User: Which surface of the ribonuclease VapC, from an unclassified Novosphingobium, does this 65-residue minibinder cover?

Target: MIILDASVAVKWFIREISSDEADRLLGSAEPLFAPDLFVIEVAAALVRKANMDKSNRSASEAGLASFGEMLAHDVVRIEATRIPDMMAASRLALDLGHPLKDCIYLALAMKMGCELLTCDLRFATKARGTWTKIRVLEG

Starting binder: DRLRELLRREIRRYAPDLDPEEVEWQTELQERMVEKYLRQHPDDDLTDEELVDKFMSEFGLFPKN

Structure prediction before any mutation:
Amino acid sequence: MIILDASVAVKWFIREISSDEADRLLGSAEPLFAPDLFVIEVAAALVRKANMDKSNRSASEAGLASFGEMLAHDVVRIEATRIPDMMAASRLALDLGHPLKDCIYLALAMKMGCELLTCDLRFATKARGTWTKIRVLEG
Amino acid sequence: DRLRELLRREIRRYAPDLDPEEVEWQTELQERMVEKYLRQHPDDDLTDEELVDKFMSEFGLFPKN
Repeated sequence: MIILDASVAVKWFIREISSDEADRLLGSAEPLFAPDLFVIEVAAALVRKANMDKSNRSASEAGLASFGEMLAHDVVRIEATRIPDMMAASRLALDLGHPLKDCIYLALAMKMGCELLTCDLRFATKARGTWTKIRVLEG
Repeated sequence: DRLRELLRREIRRYAPDLDPEEVEWQTELQERMVEKYLRQHPDDDLTDEELVDKFMSEFGLFPKN
């Protein structure tokens, strides 16, 4: 089981930043989970890509549709962030001096007892003293 | 592969403005998602046509033109 940061998943939907390692993860048997914030963050990245350059509109729309299919069929399973989860993430964020959004992913990984996969080396370095099961995707 | 050809055809139908490299990219992405879905549901006996219909349902939410 792996908790996905949005930074990993966007590599599946944006060709210019794609990664063979990310593609192999999607094609693997590994069960993938993410908090509900993930849905907003991936969609926001695709919308931003389209808004930055209208030539990206069709590719971003196809990516959003593919993301919708991924969610509709539980290819990545979404875990709801309840009040206790938000409180746990807030404590992590305050302790680490780090933005809350990344700590929502960290708190879920700790709750489920599984690895967090992220592209954010700086966050991974800060958090490793709290949770050793953090892996950084190169790229 | 029949699944891949069906996916490619549907992507071209719903997103006709994509260049060929982007079509192939999206086709490969859909194929990976279908394969992962099948690993999660080993007892599903959907045909390739049924899988394509299932995984192309959200593509109709965006304008085709």

Reply: It covers a largely helical face. The binder's second helix runs from target Trp12, Phe13 and Arg15 past Asp23 and Leu26 to the loop around Ala29. Its third helix lies along the target stretch from Glu61 to His73. All the structures and binding outcomes discussed here come from computation, not measurement.

User: Taking that design as the baseline, what does Ser57→Thr do in the binder's third helix?

Reply: Predicted affinity is essentially unchanged. Serine hydrogen-bonds to target Glu69, including through the backbone, while threonine only grazes it. Those bonds appear dispensable, and the baseline stays.

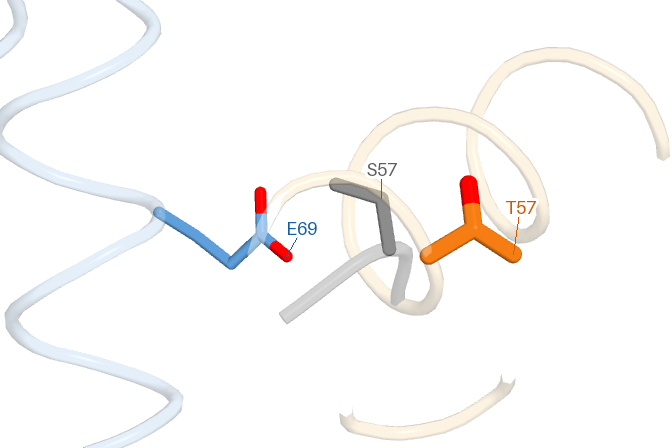
Ser57→Thr beside target Glu69, with the old side chain gray, the new one orange and target residues blue. Only one of the repeated predictions is pictured each time, with dashes for its possible hydrogen bonds; the text goes by what most predictions agree on, which may be fewer bonds.

User: And next door, Glu58→Gly?

Reply: It scores level with the baseline. Glutamate rests against target Gly68 and Glu69, close to the latter's negative charge. Glycine keeps only the backbone hydrogen bond to Glu69. Lost packing may offset any relief from repulsion, and the substitution is not kept.

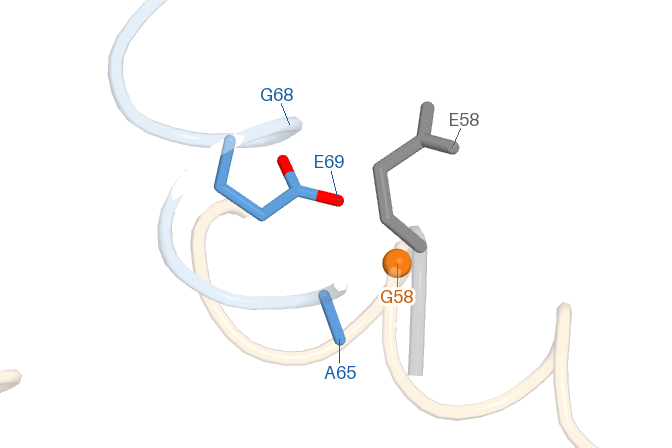
Glu58→Gly near target Ala65, Gly68 and Glu69.

User: What about Arg32→Val with Arg39→Tyr, both in the second helix?

Reply: The pair is predicted to diminish binding, so it is dropped. Valine still touches target Leu26 but cannot make arginine's salt bridge to Asp23. Tyrosine keeps the contact with target Ala29 and adds Ser28. The missing bridge is a plausible cause, though this round cannot separate the substitutions.

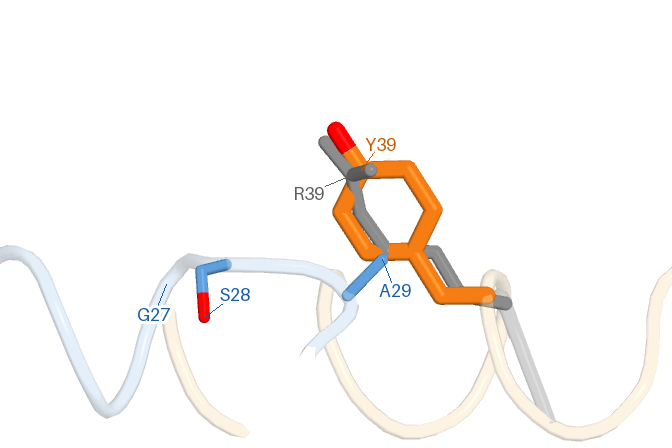
Arg39→Tyr by target Gly27, Ser28 and Ala29.

User: How does Phe59→Tyr fare in the third helix?

Reply: The modelled interface is about as good as before. Phenylalanine lies on target Ala62, Ala65 and Ser66, whereas tyrosine, with its added hydroxyl, sits against Glu69 and Ala72. The ring seems to trade one resting place for another, and the baseline keeps phenylalanine.

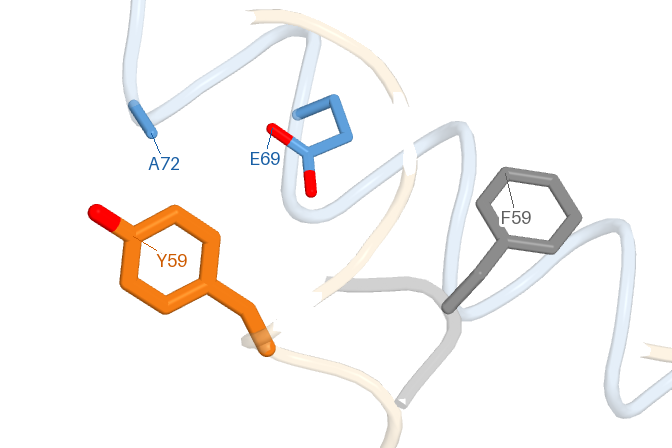
Phe59→Tyr with target Glu69 and Ala72, the old binder superimposed on the new pose.

User: Suppose the second helix takes Gln30→Ser.

Reply: Predicted affinity holds steady. Glutamine hydrogen-bonds to target Ser66, which the shorter serine hardly reaches. That bond seems to contribute little, and the baseline stands.

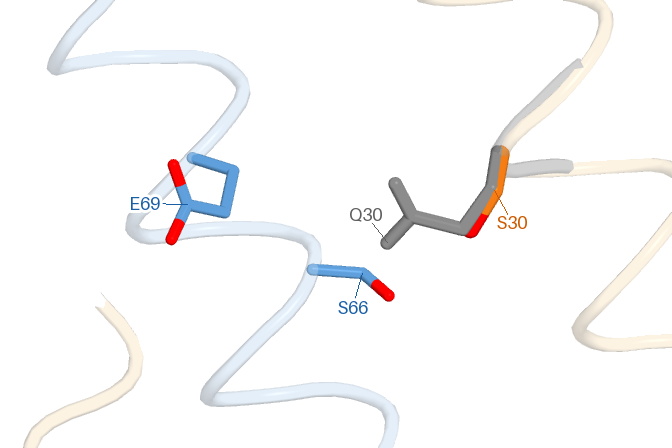
Gln30→Ser near target Ser66 and Glu69.

User: What happens with Arg32→Tyr alone?

Reply: Predicted affinity falls sharply, and the variant has no reliable bound pose. Arginine lies along target Leu26 and pairs its charge with Asp23. Tyrosine, like valine earlier, cannot supply that charge, which suggests the salt bridge matters. Its rigid ring may also fit poorly. Arginine stays.

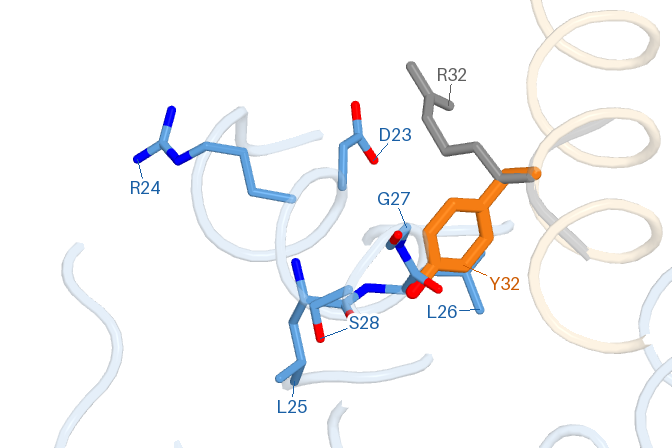
Arg32→Tyr near target Asp23 and Leu26, the variant overlaid on the earlier design's pose.

User: And Glu21→Ala in the second helix with Phe55→Lys in the third?

Reply: Together they score below the baseline and are discarded. Alanine gives up glutamate's salt bridge to target Arg15. Lysine forms a bridge to target Glu69 but leaves His73, where phenylalanine rests, and binder Lys54 loses its hold on His73 too. Either substitution could be responsible.

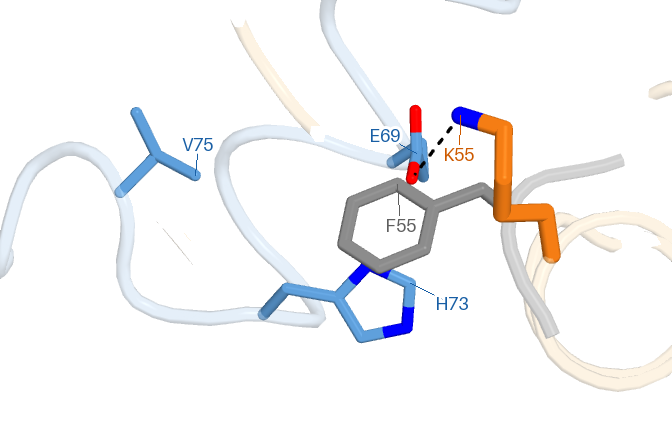
Phe55→Lys among target Glu69, His73 and Val75.

User: What if Phe55→Lys comes with Phe59→Ser instead?

Reply: The modelled interface deteriorates, and the baseline is unchanged. Lysine bridges to target Glu69 and this time touches His73, but binder Lys54 again lets go of that histidine. Serine contacts Glu69 in place of target Ala62, Ala65 and Ser66. New polar contacts apparently fail to make up for removing both rings.

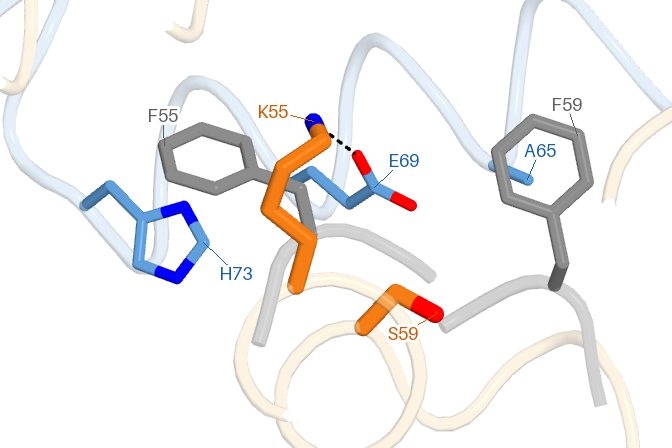
Phe59→Ser and Phe55→Lys with target Ala65, Glu69 and His73, the old binder superimposed on the new pose.

User: How about Met33→Arg in the second helix and Met56→Arg in the third?

Reply: This is predicted to diminish binding severely, with no dependable pose emerging, so both methionines stay. Met33 nestles against target Leu26, Ser66 and Met70, while Met56 only brushes Glu69. Burying a charge in the largely nonpolar site around Met33 is the likelier problem, though neither substitution is tested alone.

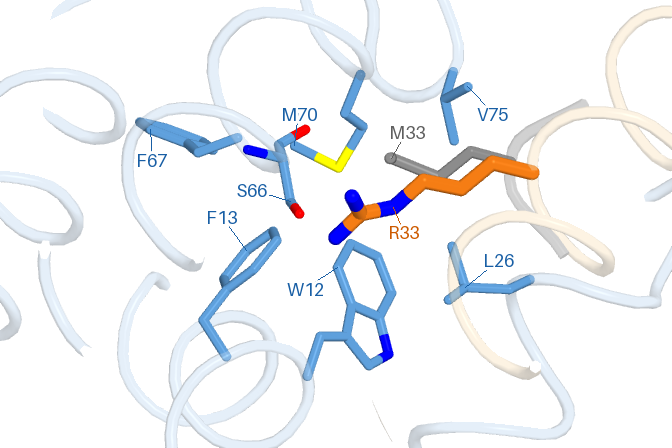
Met33→Arg amid target Phe13, Leu26, Ser66 and Met70.

User: What does Glu21→Trp do?

Reply: Predicted affinity barely moves, and glutamate is retained. Tryptophan loses the salt bridge to target Arg15 and scarcely touches it. The bridge therefore looks optional, perhaps because binder Glu22 also pairs with Arg15. That points toward Phe55→Lys as the costly partner of Glu21→Ala, without proving it.

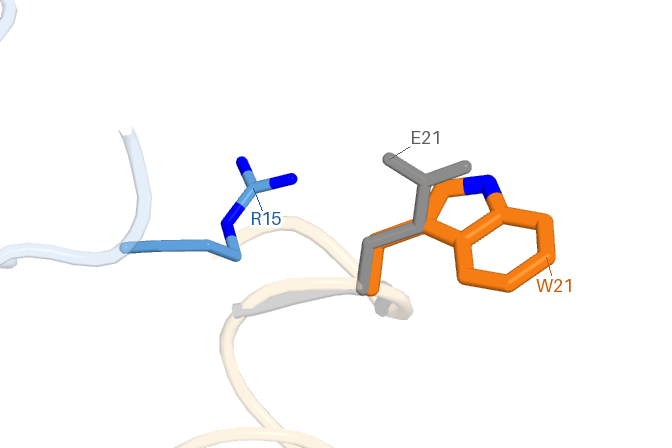
Glu21→Trp beside target Arg15.

User: And Pro63→Leu, near the end of the third helix?

Reply: Leucine is predicted to boost binding and joins the baseline. Proline only skims target Glu61, whereas leucine settles against Glu61 and Ala65. It probably helps by covering more of the target helix, and it restores a backbone NH that may suit the binder's own helix. Binder Phe59 also gains a backbone hydrogen bond to target Glu69, and Glu58 no longer sits close to that residue's charge.

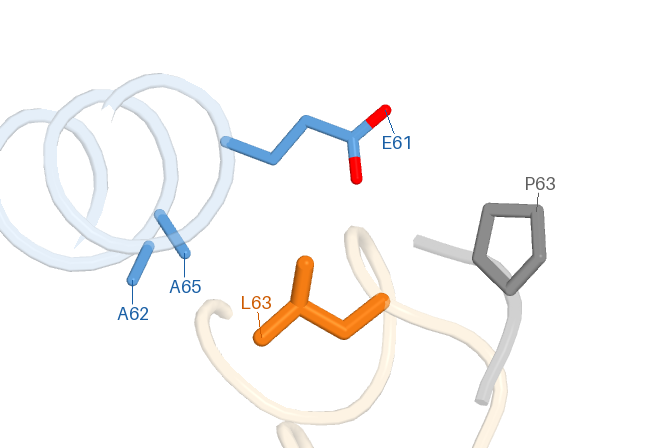
Pro63→Leu with target Glu61, Ala62 and Ala65, the old binder superimposed on the new pose.

User: From there, what comes of Leu18→Tyr, in the loop before the second helix, plus Phe62→Val in the third?

Reply: The variant scores far below the baseline and is set aside. Tyrosine exchanges leucine's packing on target Ser58, Ala59 and Ala62 for a hydrogen bond to the Ser58 backbone. Valine makes no lasting contact, where phenylalanine covers target Glu61, Leu64 and Ala65. Binder Glu22 and Gln26 lose contacts as well. This end of the interface seems to depend on nonpolar packing, but each substitution's share is unknown.

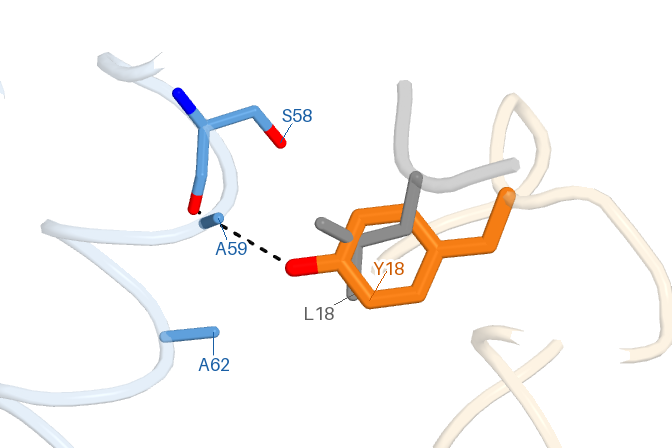
Leu18→Tyr by target Ser58, Ala59 and Ala62.

User: What about Arg39→Thr?

Reply: The modelled interface neither improves nor deteriorates appreciably. In the current baseline, arginine hydrogen-bonds to the backbone of target Gly27 and touches Ala29. Threonine keeps only the Ala29 contact, so a long, charged side chain seems unnecessary here. It is not carried forward.

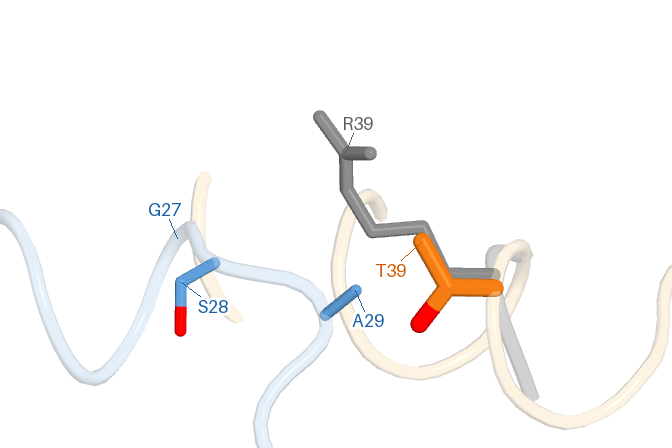
Arg39→Thr beside target Gly27, Ser28 and Ala29.

User: And Trp25→Phe in the second helix?

Reply: Predicted affinity rises, and Phe25 enters the baseline. Both rings lie against target Trp12, Phe13, Ile14, Arg15 and Ser18, so the contacts do not explain the gain. The smaller ring may simply fit this patch more comfortably.

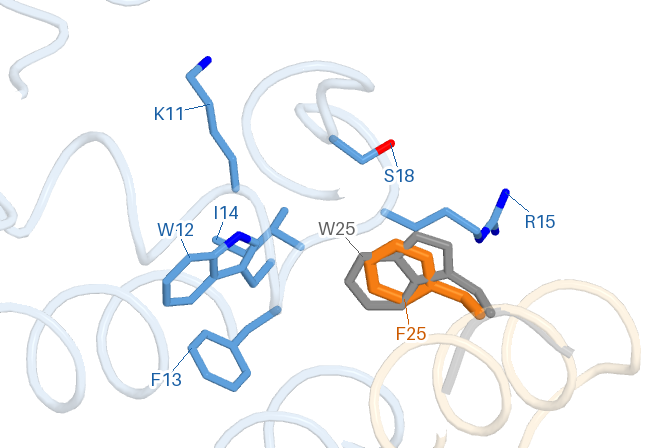
Trp25→Phe against target Trp12, Phe13, Ile14, Arg15 and Ser18.

User: How does Phe55→Tyr compare?

Reply: It scores below the baseline, which keeps phenylalanine. That ring now rests on target His73 and Val75. Tyrosine touches Glu69 and His73 and makes a backbone hydrogen bond to the latter, but leaves Val75. As in both Lys55 variants, binder Lys54 loses its contacts with His73, suggesting that a polar group at position 55 unsettles this corner.

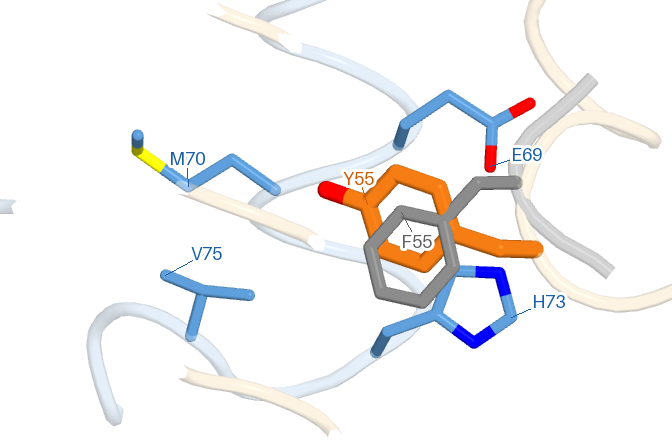
Phe55→Tyr among target Glu69, Met70, His73 and Val75.

User: What is the outcome of Arg39→Lys with Glu58→Leu?

Reply: The modelled interface improves, and both substitutions pass into the baseline. Lysine keeps arginine's hydrogen bond to the target Gly27 backbone and its contact with Ala29. Leucine keeps glutamate's packing and backbone bond at target Glu69. These unchanged contacts offer no explanation. An uncharged side chain that still packs might suit Glu69's surroundings, but neither substitution can be credited alone.

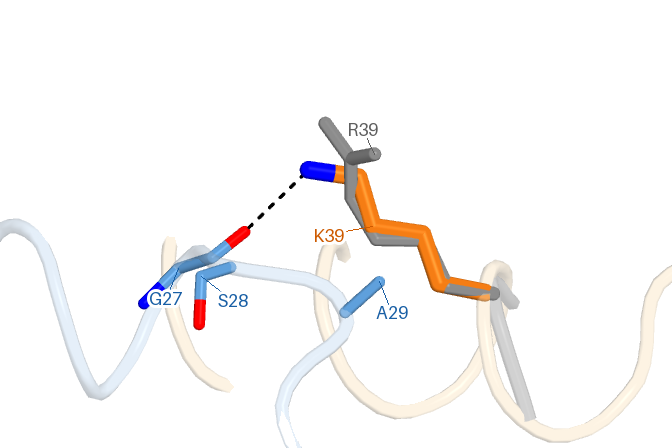
Arg39→Lys near target Gly27, Ser28 and Ala29.

User: What does Phe59→Leu do on that baseline?

Reply: Predicted affinity falls, so phenylalanine remains. Leucine holds on to target Ala65 but loses Ala62 and the backbone bond to Glu69, while binder Leu63 slips off Ala65. Since tyrosine is tolerated in an earlier round and the serine variant also scores lower, this position appears to prefer a broad aromatic ring.

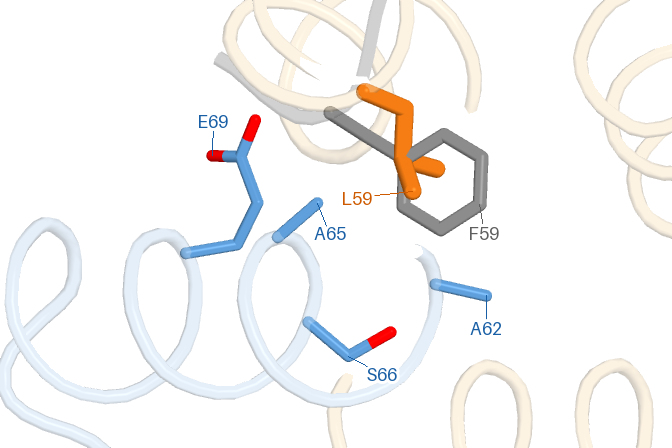
Phe59→Leu by target Ala62, Ala65, Ser66 and Glu69.

User: And Phe25→Asp?

Reply: Aspartate is predicted to diminish binding and is not adopted. It touches only target Arg15, abandoning Trp12, Phe13, Ile14 and Ser18, and binder Glu21 and Glu22 lose their salt bridges to Arg15. A small acid is probably a poor cover for this partly aromatic patch, even with a positive charge nearby.

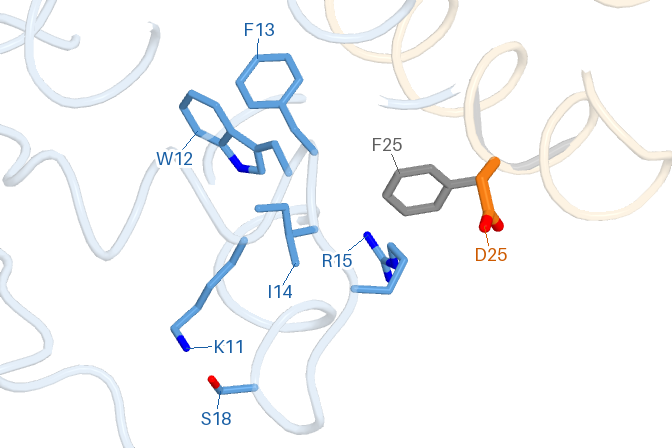
Phe25→Asp near target Trp12, Phe13, Ile14, Arg15 and Ser18.

User: What about Gln30→Leu?

Reply: It scores about the same as the baseline, so glutamine stays. Leucine rests against target Ser66 instead of hydrogen-bonding to it, and binder Gln40 loses its bonds to the backbone of target Asp74 and Val75. As with serine, the position seems tolerant.

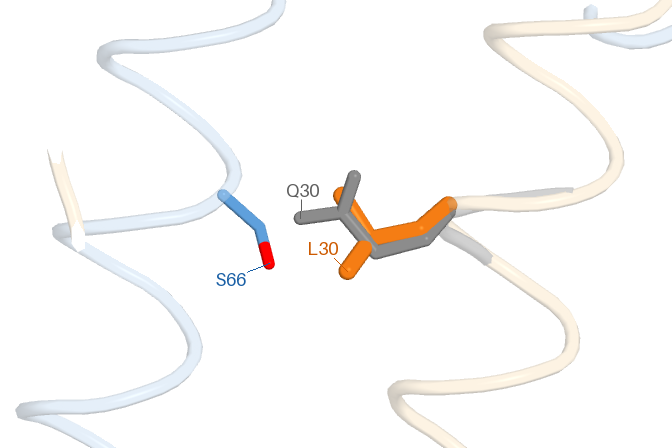
Gln30→Leu beside target Ser66.

User: Which design comes out best overall?

Reply: The one carrying Trp25→Phe, Arg39→Lys, Glu58→Leu and Pro63→Leu. Its predicted affinity is far above that of the starting design, and its interface is modelled with confidence.

Final binder: DRLRELLRREIRRYAPDLDPEEVEFQTELQERMVEKYLKQHPDDDLTDEELVDKFMSLFGLFLKN

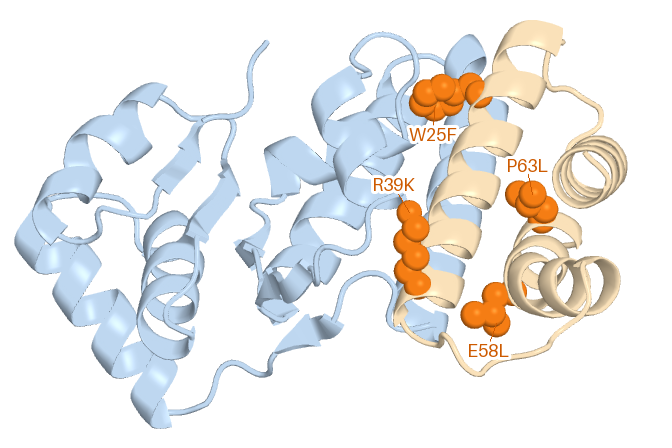
The whole final complex, with the target pale blue, the binder pale orange and side chains that differ from the start as orange spheres.

User: So what does this target want from a binder?

Reply: The predictions favor nonpolar packing along both binder helices, with a well-placed charge. On the second helix, they favor an aromatic ring at position 25, phenylalanine over tryptophan, against target Trp12 and Phe13, and arginine at 32 to pair with target Asp23. Met33, against target Leu26 and Met70, also looks worth keeping, though that evidence comes from a paired substitution.

On the third helix, they favor phenylalanine at 55 by target His73 and Val75, an aromatic ring at 59, and leucine at 63 against target Glu61 and Ala65. Binder Leu18, Phe62, Lys39 and Leu58 have support only from paired substitutions. Positions 21, 30, 39 and 57 tolerate the single substitutions tried, even when a salt bridge or hydrogen bond goes.

The predictions argue against an acid at 25, losing the arginine at 32, a polar side chain at 55 and shrinking the ring at 59. On this surface, a new polar contact is generally not expected to repay the packing given up for it.